An antibody approaching this site on the DUF3221 domain-containing protein from Paenibacillus faces a mixed chemical problem. Hydrophobic side chains lie among charged ones, and much of the surface is loop, with backbone groups available for hydrogen bonding. A binder has to cover the oily patches while finding partners for the polar groups it shields from water.

Target sequence: MKIFALLLTVLLTFSGCSSMESEGGAQRTEIIGNVTAEQLLAREPGADIFQWEGLVYLNAEEIEWVQEEELEPGDLVGTIQQVYEQNRPFVDGMATVLPEGTEIYESKPHLGPILLAKKGDTYIKYLALIEG

Starting antibody Fv: VH: DVQLQESGPSLVKPSQTLSLTCSVTGDSITNNVWSWIRKFPGNRLEYMGYVFQRDSALYNPSLKSRISITRDTSKNQYYLDLNSVTTEDTATYYCANIANGYWGQGTLVTVSA VL: DIVLTQSPATLSVTPGNSVSLSCRASQSVLFKLHWYQQKSHESPRLLIKAADQRLSGIPSRFSGSGSGTDFTLSINSVETEDFGMYFCQQSLAFPFTFGGGTKLEIK

The two are predicted to dock like this:
């Protein structure tokens, strides 16, 4: 009993450090899931991105296969809610470059990983950064 | 723990449709990407396509006229249909959620008369 | 399609030595390059994602580096359990593609 109580105390301190596991994960670079906005911006600080429905969308103007797709705007899926500021969590509806109020559309024909951002009379293709 | 398991026939005749099911436990398929990948004899891997949020799908152009990937979120299952198969479609078929490193065990499908 | 060229095709190594496996993309995939191990009759096992991010449970002797078109998987002090096939995979350009693989075998 007494030896087990000491072990339980050690385990409880580990359990109480759930934020520590998050920091340890970042420190150890073992990340599960699709790339996050924070991860991308750490590598590409000037990246033109927005987050939508838990996915990071990257400006695809320099991505050849995306530019080759003949796409028109489909249904409106939402608008950019705010511009990203450093030292804040990156959340859905945030963008680094697109201004607040920018309309985001599905593509037509529907290519699921591509969304269209309206800029004046034109549309900019954005590609979801999925890991596979 | 998340598990993916392929099920379906191990033998299909040429010109028929290959139909496989991926059953997922431990996570919901309503979000993110759920894919089908196949490995040919000789260790060549081919990404076939995926089903995505809001039931959208994207298919490898090499298979576009023959492939359909669909899902049933109430059963937490997603499906592969590959039409008009030939012996060149003989492969081990995997379902996967690659972003999280989840792969099924794979199922060998032989296309033979 | 983006072609991923892995070299060498076969790499013979004595356990305890270190090796590097190369993957070269025909065009930039940024950091969207992943490394898998696959042993006979097993599913692919994701080792490294996003060029250099080792997954939980993967031994620290595995590491990845590179960006753009030129990527390396390094295995320090190869162990007997490491023998098998290694594939790279890109997830930037659809269709996503795999390299032809490097077979790591005992010398």
């Amino acid at each position: 009993m007494k030896i087990f109580a000491l072990l339980l105390t050690v385990l409880l301190t580990f359990s109480g450090c759930s934020s520590m596991e998050s920091e340890g994960g970042a420190q150890r670079t073992e990340i599960i899931g699709n790339v996050t906005a924070e991860q991308l911006l750490a590598r590409e600080p000037g990246a033109d991105i927005f987050q939508w429905e838990g996915l990071v969308y990257l400006n695809a103007e320099e991505i050849e296969w995306v530019q080759e797709e003949e796409l028109e705007p489909g249904d409106l899926v939402g608008t950019i809610q705010q511009v990203y500021e450093q030292n804040r969590p990156f959340v859905d509806g945030m963008a680094t470059v697109l201004p607040e109020g920018t309309e985001i559309y599905e593509s037509k024909p529907h290519l699921g990983p591509i969304l269209l951002a309206k800029k004046g009379d034109t549309y900019i293709k954005y590609l979801a950064l999925i890991e596979g | 723990d998340v598990q993916l398991q392929e099920s379906g026939p191990s033998l299909v005749k040429p010109s028929q449709t290959l139909s496989l099911t991926c059953s997922v436990t431990g996570d919901s398929i309503t979000n993110n990407v759920w894919s089908w990948i196949r490995k040919f004899p000789g260790n060549r891997l081919e990404y076939m396509g995926y089903v995505f949020q809001r039931d959208s799908a994207l298919y490898n152009p090499s298979l576009k006229s023959r492939i359909s990937i669909t899902r049933d979120t109430s059963k937490n299952q997603y499906y592969l249909d590959l039409n008009s198969v030939t012996t060149e479609d003989t492969a081990t078929y995997y379902c996967a959620n690659i972003a999280n490193g989840y792969w099924g065990q794979g199922t060998l499908v032989t296309v033979s008369a | 399609d983006i072609v991923l060229t892995q070299s060498p095709a076969t790499l013979s190594v004595t356990p305890g030595n270190s090796v590097s496996l190369s993957c070269r993309a025909s065009q930039s995939v940024l950091f969207k390059l992943h490394w898998y191990q696959q042993k006979s009759h097993e599913s692919p096992r994701l080792l490294i994602k996003a060029a250099d991010q080792r997954l939980s449970g993967i031994p620290s002797r595995f590491s990845g580096s590179g960006s753009g078109t030129d990527f390396t998987l390094s295995i320090n002090s190869v162990e007997t359990e490491d023998f098998g096939m290694y594939f790279c995979q890109q997830s930037l350009a659809f269709p996503f593609t795999f390299g032809g693989g490097t077979k790591l075998e005992i010398k």

All structures and binding effects described here are inferred by computation, and none has been measured. Numbering is sequential along each chain. Antibody residues carry HC (heavy chain) or LC (light chain), and residues without a prefix belong to the target. Each candidate is compared with its parent, the best design so far.

## Candidate 1

What happens with HC S35N in CDR-H1 and LC K49Y in the framework?

Prediction: The pair is neutral and is not kept. HC Asn35 packs against Gly132, which the serine only grazes. LC Tyr49 rests on Ile32, giving up the lysine's hydrogen bonds to the Ile31 and Gly33 backbone. The pose shifts, and CDR-H3 gains backbone hydrogen bonds that may offset the loss.

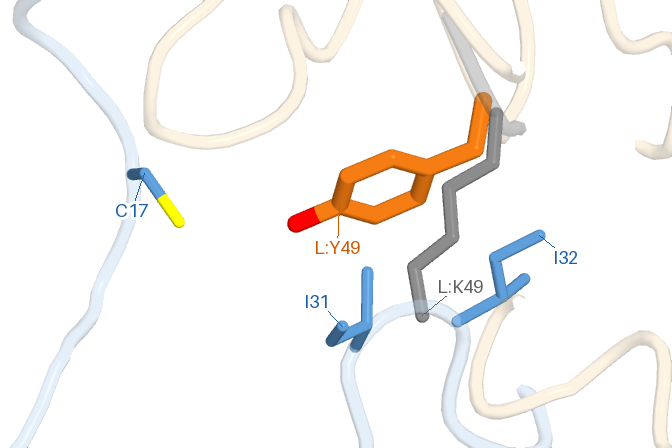
LC K49Y near Ile31 and Ile32, with the parent laid onto the new pose, the old side chain gray, the new one orange and target residues blue. Here and below, any dashes link polar atoms that lie close in one sampled model; the text follows the consensus of the predictions, so the two can differ.

## Candidate 2

How do HC S56G in CDR-H2 and LC F94L in CDR-L3 fare?

Prediction: They match the parent in silico, so it stays. Glycine loses most of the serine's contact with His110, while LC Leu94 meets Trp65 as the phenylalanine does. That contact apparently does not require an aromatic ring.

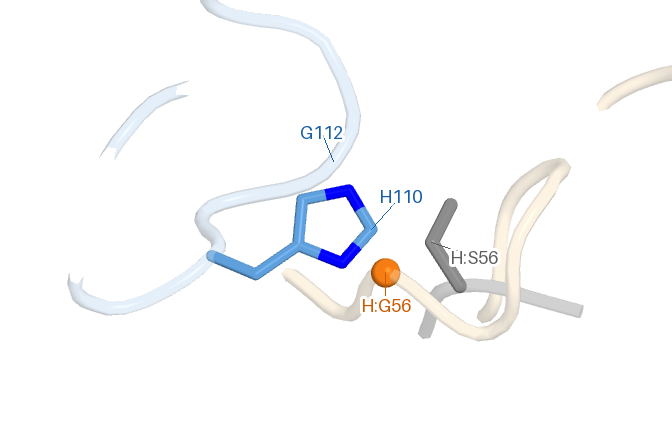
HC S56G beside His110 and Gly112.

## Candidate 3

What follows from HC R54G in CDR-H2 with LC L55H in CDR-L2?

Prediction: The effect is neutral, and neither is retained. Removing HC Arg54 eliminates salt bridges to Glu53 and Glu106, and LC His55 loses the leucine's faint contact with Glu30. The contacts do not explain why this costs so little, although salt bridges often barely repay the removal of water from their charges.

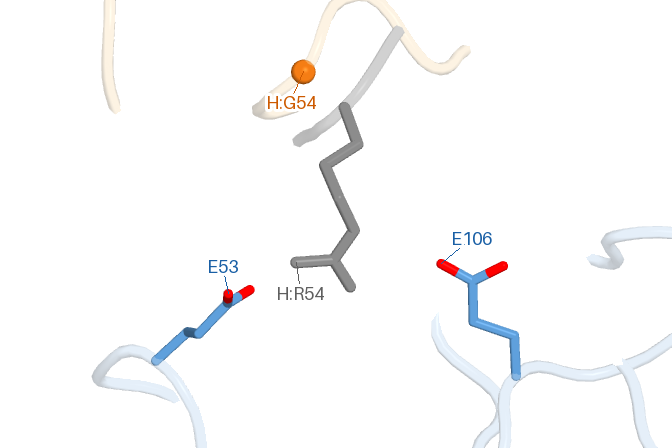
HC R54G with Glu53 and Glu106.

## Candidate 4

Does pairing HC S56T with LC F94Y change the picture?

Prediction: This combination is neutral, leaving the parent in place. Threonine preserves the serine's packing against His110, and tyrosine preserves the ring's contact with Trp65. The added methyl and hydroxyl groups seem to fit without finding new partners.

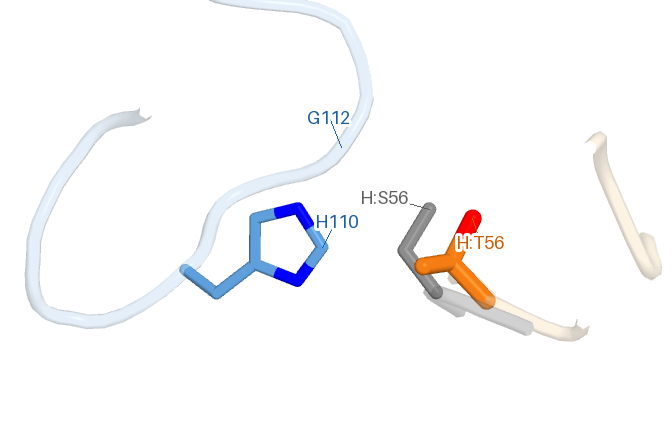
HC S56T next to His110 and Gly112.

## Candidate 5

What do LC K49N in the framework and LC S56Y in CDR-L2 do together?

Prediction: They perform on a par with the parent and are set aside. LC Asn49 keeps the lysine's hydrogen bond to the Gly33 backbone but lies against Ile32 instead of Ile31. Despite its size, LC Tyr56 only brushes Glu30, just as the serine does.

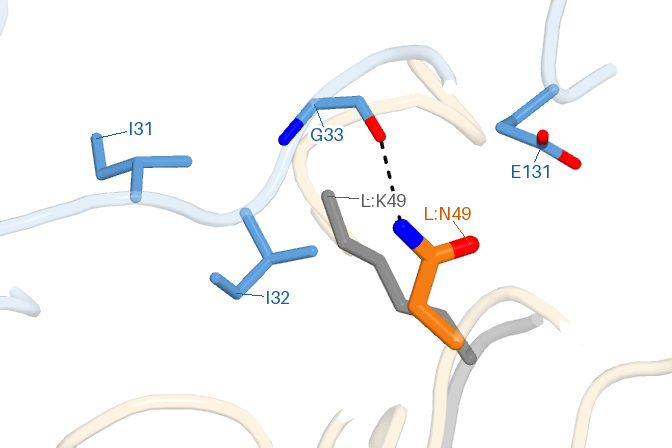
LC K49N among Ile31, Ile32, Gly33 and Glu131.

## Candidate 6

How does the design respond to LC L55R in CDR-L2 and LC F96E in CDR-L3?

Prediction: The response is neutral, and the parent stands. LC Glu96 gives up the phenylalanine's packing against Ile130 but hydrogen-bonds to the Gly132 backbone. LC Arg55, like the leucine, hardly reaches Glu30. Elsewhere, polar contacts with Arg43 disappear while LC Gln53 gains a hydrogen bond to the Ile31 backbone, so gains and losses may cancel.

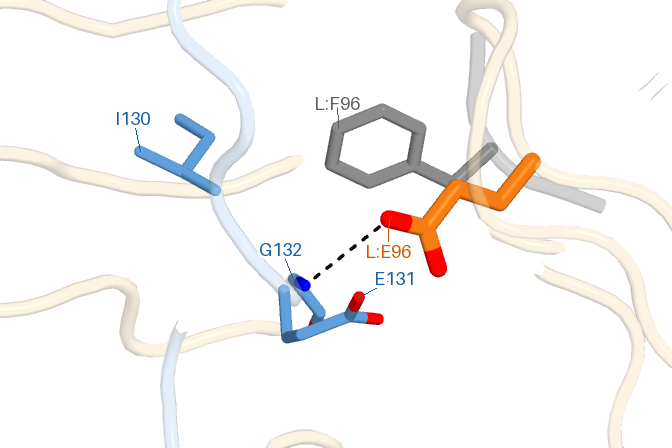
LC F96E with Ile130, Glu131 and Gly132.

## Candidate 7

What is the effect of HC F52Y in CDR-H2 plus LC S91K in CDR-L3?

Prediction: The candidate underperforms in silico and is dropped. In the parent, HC Phe52 sits against the target's Leu55 and Gly112, and LC Ser91 against Glu131. The new complex cannot be modelled reliably, so its contacts are unknown. Crowding by either larger side chain is plausible, but neither can be singled out.

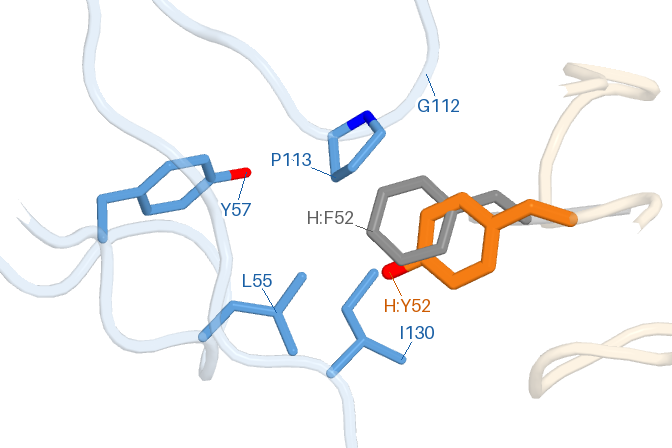
HC F52Y with the target's Leu55, Tyr57, Gly112, Pro113 and Ile130.

## Candidate 8

Where do HC V33T in CDR-H1 and LC L30R in CDR-L1 lead?

Prediction: The pair is beneficial, and both enter the parent. HC Thr33 retains the valine's contacts with Ile130 and Gly132. Whereas LC Leu30 only skims the target's Leu58, the arginine packs against it and forms a salt bridge with Glu44. A long carbon stem with a charged tip seems well suited to those neighbours, though its contribution is not separated from the threonine's.

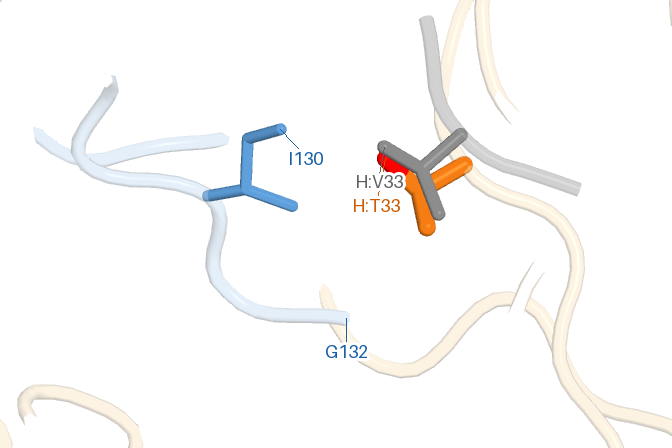
HC V33T beside Ile130 and Gly132.

## Candidate 9

What does HC N100I do in CDR-H3?

Prediction: It is neutral against the new parent and is not adopted. The asparagine's hydrogen bond to the Gly33 backbone gives way to hydrophobic contact with Ile32, apparently an even trade.

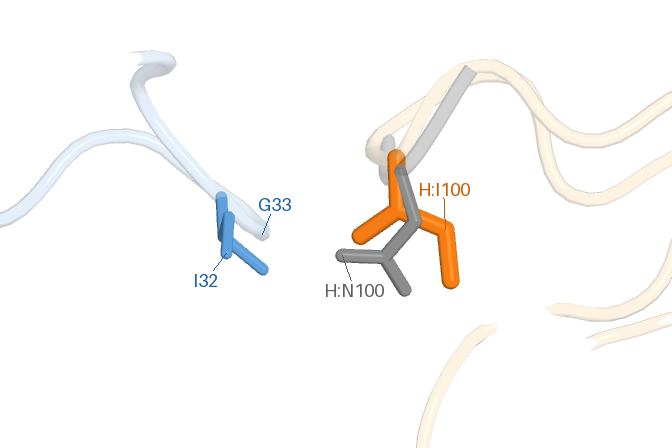
HC N100I near Ile32 and Gly33.

## Candidate 10

And what about HC N100S at the same position?

Prediction: Serine is also neutral, so the asparagine stays. HC Ser100 loses the hydrogen bond and makes only glancing contact with Ile32 and Gly33. Since little replaces the bond this time, the simpler reading of both variants is that this side chain contributes little overall.

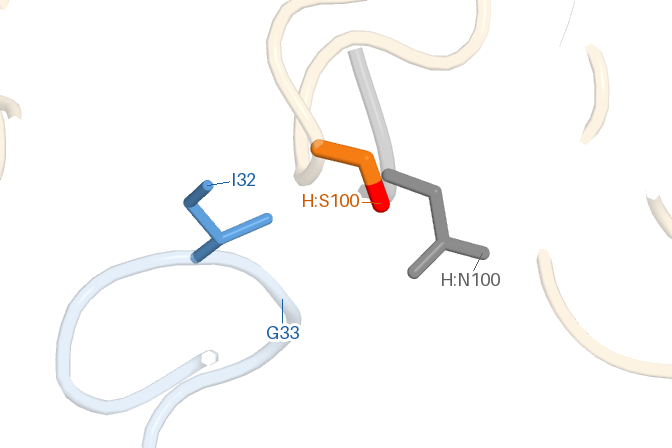
HC N100S near Ile32 and Gly33.

## Candidate 11

How do HC Q53I in CDR-H2 and LC D52F in CDR-L2 compare with the parent?

Prediction: Together they are deleterious, and both are discarded. LC Phe52 lies against Arg43 but cannot replace the aspartate's salt bridge. HC Ile53, like the glutamine, scarcely meets the target's Glu53, and LC Phe96 loses contact with Gly132. The missing charge pair may contribute, but candidate 6 loses it without a net penalty, so the cause remains uncertain.

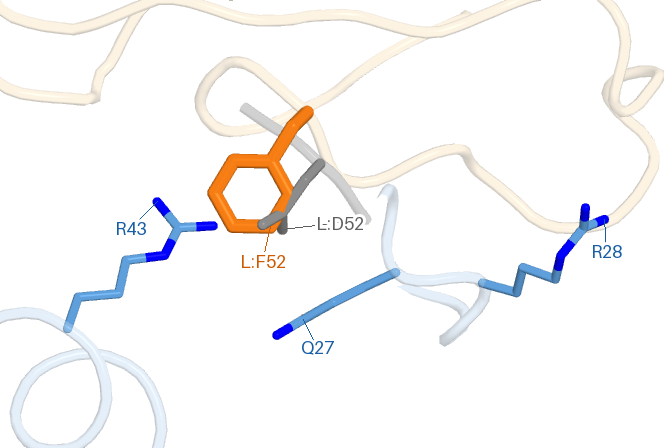
LC D52F with Gln27, Arg28 and Arg43.

## Candidate 12

What comes of LC R54S in CDR-L2?

Prediction: The design holds level in silico, and the parent is unchanged. The arginine has only marginal contact with the target's Arg28 and Glu30, whereas the serine settles against Arg28. Removing a positive charge near another might be expected to help, but this position may be too peripheral.

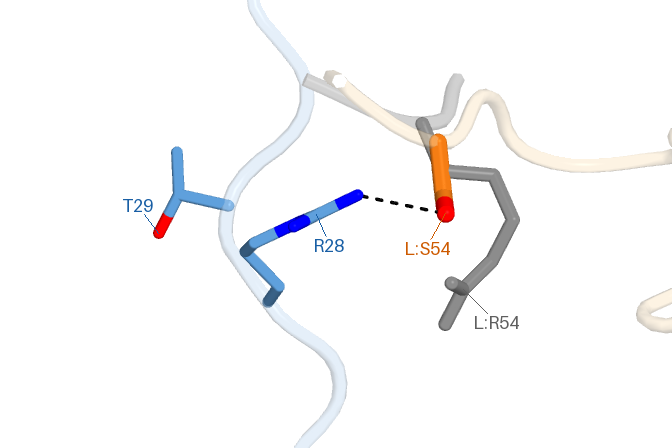
LC R54S beside Arg28 and Thr29.

## Candidate 13

How does the neighbouring substitution LC Q53V fare?

Prediction: It is neutral and goes no further. Glutamine and valine both pack against Ile31, which suggests that the amide is dispensable for this contact.

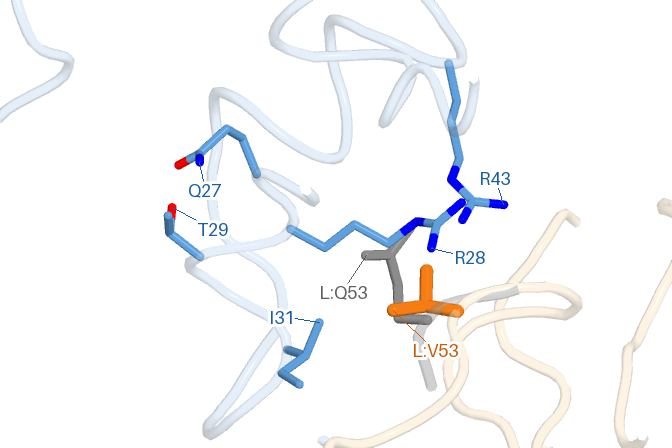
LC Q53V with Arg28, Thr29, Ile31 and Arg43.

## Candidate 14

What happens with LC K32L in CDR-L1?

Prediction: Leucine outperforms lysine in silico and is carried forward. LC Lys32 packs against Leu129 and forms a salt bridge with Glu131, while the leucine hardly reaches either. However, LC Lys49 now takes over the bridge and packs against Ile31, and HC Tyr50 regains contact with Ile130, although LC His34 loses its hydrogen bond to Glu131. One interpretation is that Glu131 needs only one lysine, and a second costs more to bury than it returns.

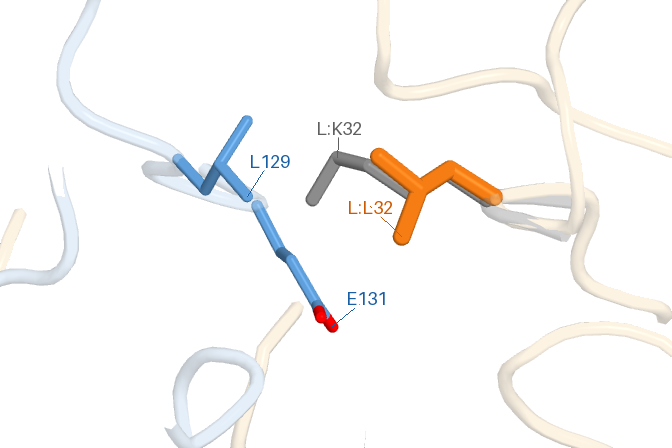
LC K32L near Leu129 and Glu131, with the parent laid onto the new pose.

## Candidate 15

What is the effect of HC A99D in CDR-H3?

Prediction: The substitution is deleterious, so alanine remains. Both residues make a backbone hydrogen bond with Gly33, but the alanine also fits against Gly33 and Glu131. The aspartate instead touches Asn34 and hydrogen-bonds to the backbone of Glu131 and Gly132, bringing its negative charge close to that of Glu131. Repulsion probably outweighs the added bonds.

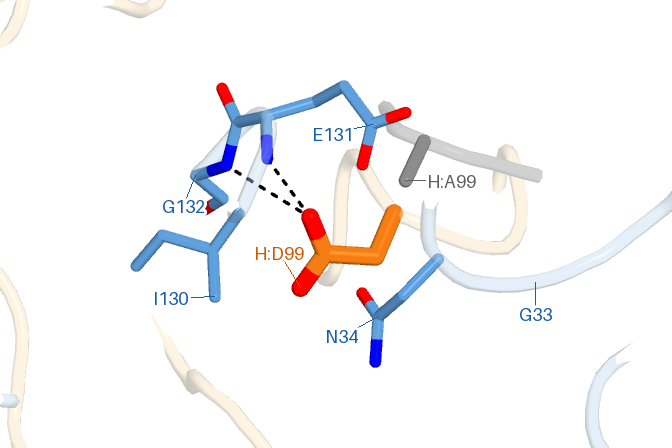
HC A99D among Gly33, Asn34, Glu131 and Gly132.

## Candidate 16

What do HC Q53R and HC S56D, both in CDR-H2, do together?

Prediction: They are beneficial, and this candidate becomes the parent. By this stage HC Gln53 hydrogen-bonds to the target's Glu53; the arginine engages that residue through a salt bridge, packing and a hydrogen bond to its backbone. HC Asp56 hydrogen-bonds to His110 and packs against it and Gly112, both of which the serine now only grazes. Each substitution appears to improve the polar fit, but neither is tested alone.

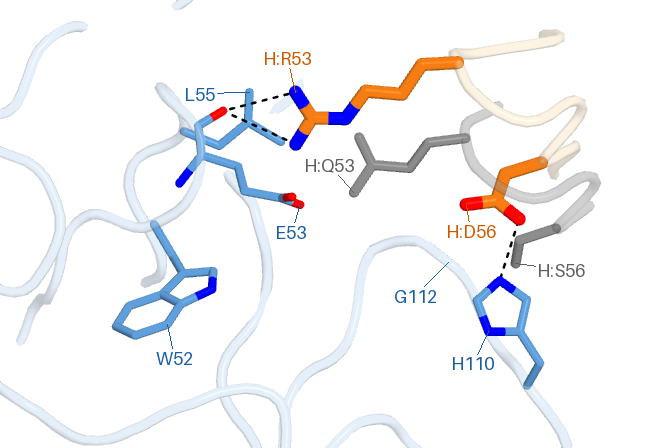
HC Q53R and HC S56D with the target's Trp52, Glu53, Leu55, His110 and Gly112.

## Candidate 17

How does the design respond to LC F31D in CDR-L1?

Prediction: It underperforms in silico by a wide margin and is rejected. LC Phe31 covers Val35, Leu40 and Arg43. The aspartate forms a salt bridge with Arg43 but abandons both hydrophobic residues. Covering that patch appears to be worth much more than the new charge pair and the contacts gained elsewhere.

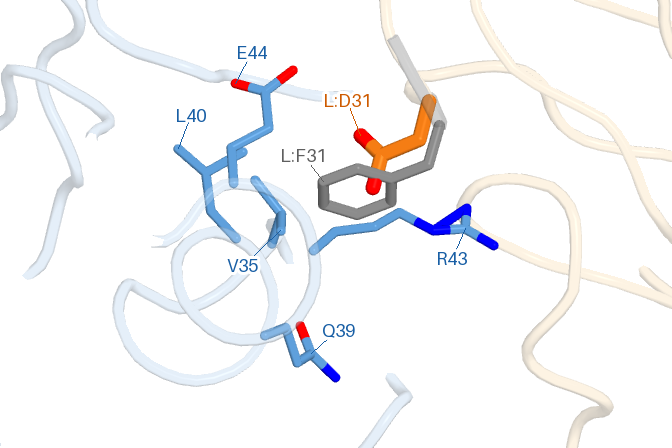
LC F31D facing Val35, Leu40 and Arg43.

## The resulting design

Candidate 16 is the best overall and far outperforms the starting antibody in silico. It carries HC V33T, HC Q53R, HC S56D, LC L30R and LC K32L.

Final sequence: VH: DVQLQESGPSLVKPSQTLSLTCSVTGDSITNNTWSWIRKFPGNRLEYMGYVFRRDDALYNPSLKSRISITRDTSKNQYYLDLNSVTTEDTATYYCANIANGYWGQGTLVTVSA VL: DIVLTQSPATLSVTPGNSVSLSCRASQSVRFLLHWYQQKSHESPRLLIKAADQRLSGIPSRFSGSGSGTDFTLSINSVETEDFGMYFCQQSLAFPFTFGGGTKLEIK

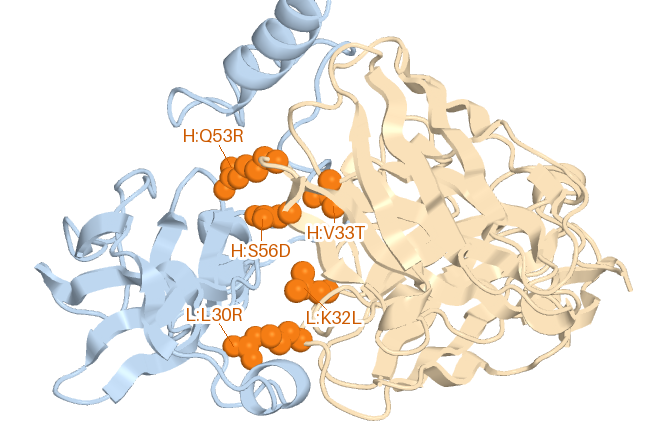
The final complex, with the target pale blue, the antibody pale orange and side chains that differ from the start as orange spheres.

## What this target wants

The predictions favor a hydrophobic anchor flanked by complementary charges. LC Phe31 covers Val35 and Leu40, with LC Asp52 facing Arg43 and LC Arg30 facing Glu44. In CDR-H2, they favor HC Arg53 toward Glu53 together with HC Asp56 toward His110, beside the nonpolar packing of HC Phe52. Apart from LC Phe31, the evidence for these choices comes from paired substitutions.

Around Ile130, Glu131 and Gly132, the favored arrangement has compact side chains at HC Thr33, HC Ala99 and LC Ser91, supported by backbone hydrogen bonds from CDR-H3. LC Lys49 supplies the positive partner for Glu131, while leucine is preferred to lysine at LC position 32 and touches Val35 in the final model. HC position 100 and LC positions 53, 54 and 94 appear more permissive.

The predictions argue most clearly against trading the ring of LC Phe31 for an acid and against placing a negative charge at HC position 99. They also disfavor HC F52Y combined with LC S91K, and HC Q53I combined with LC D52F.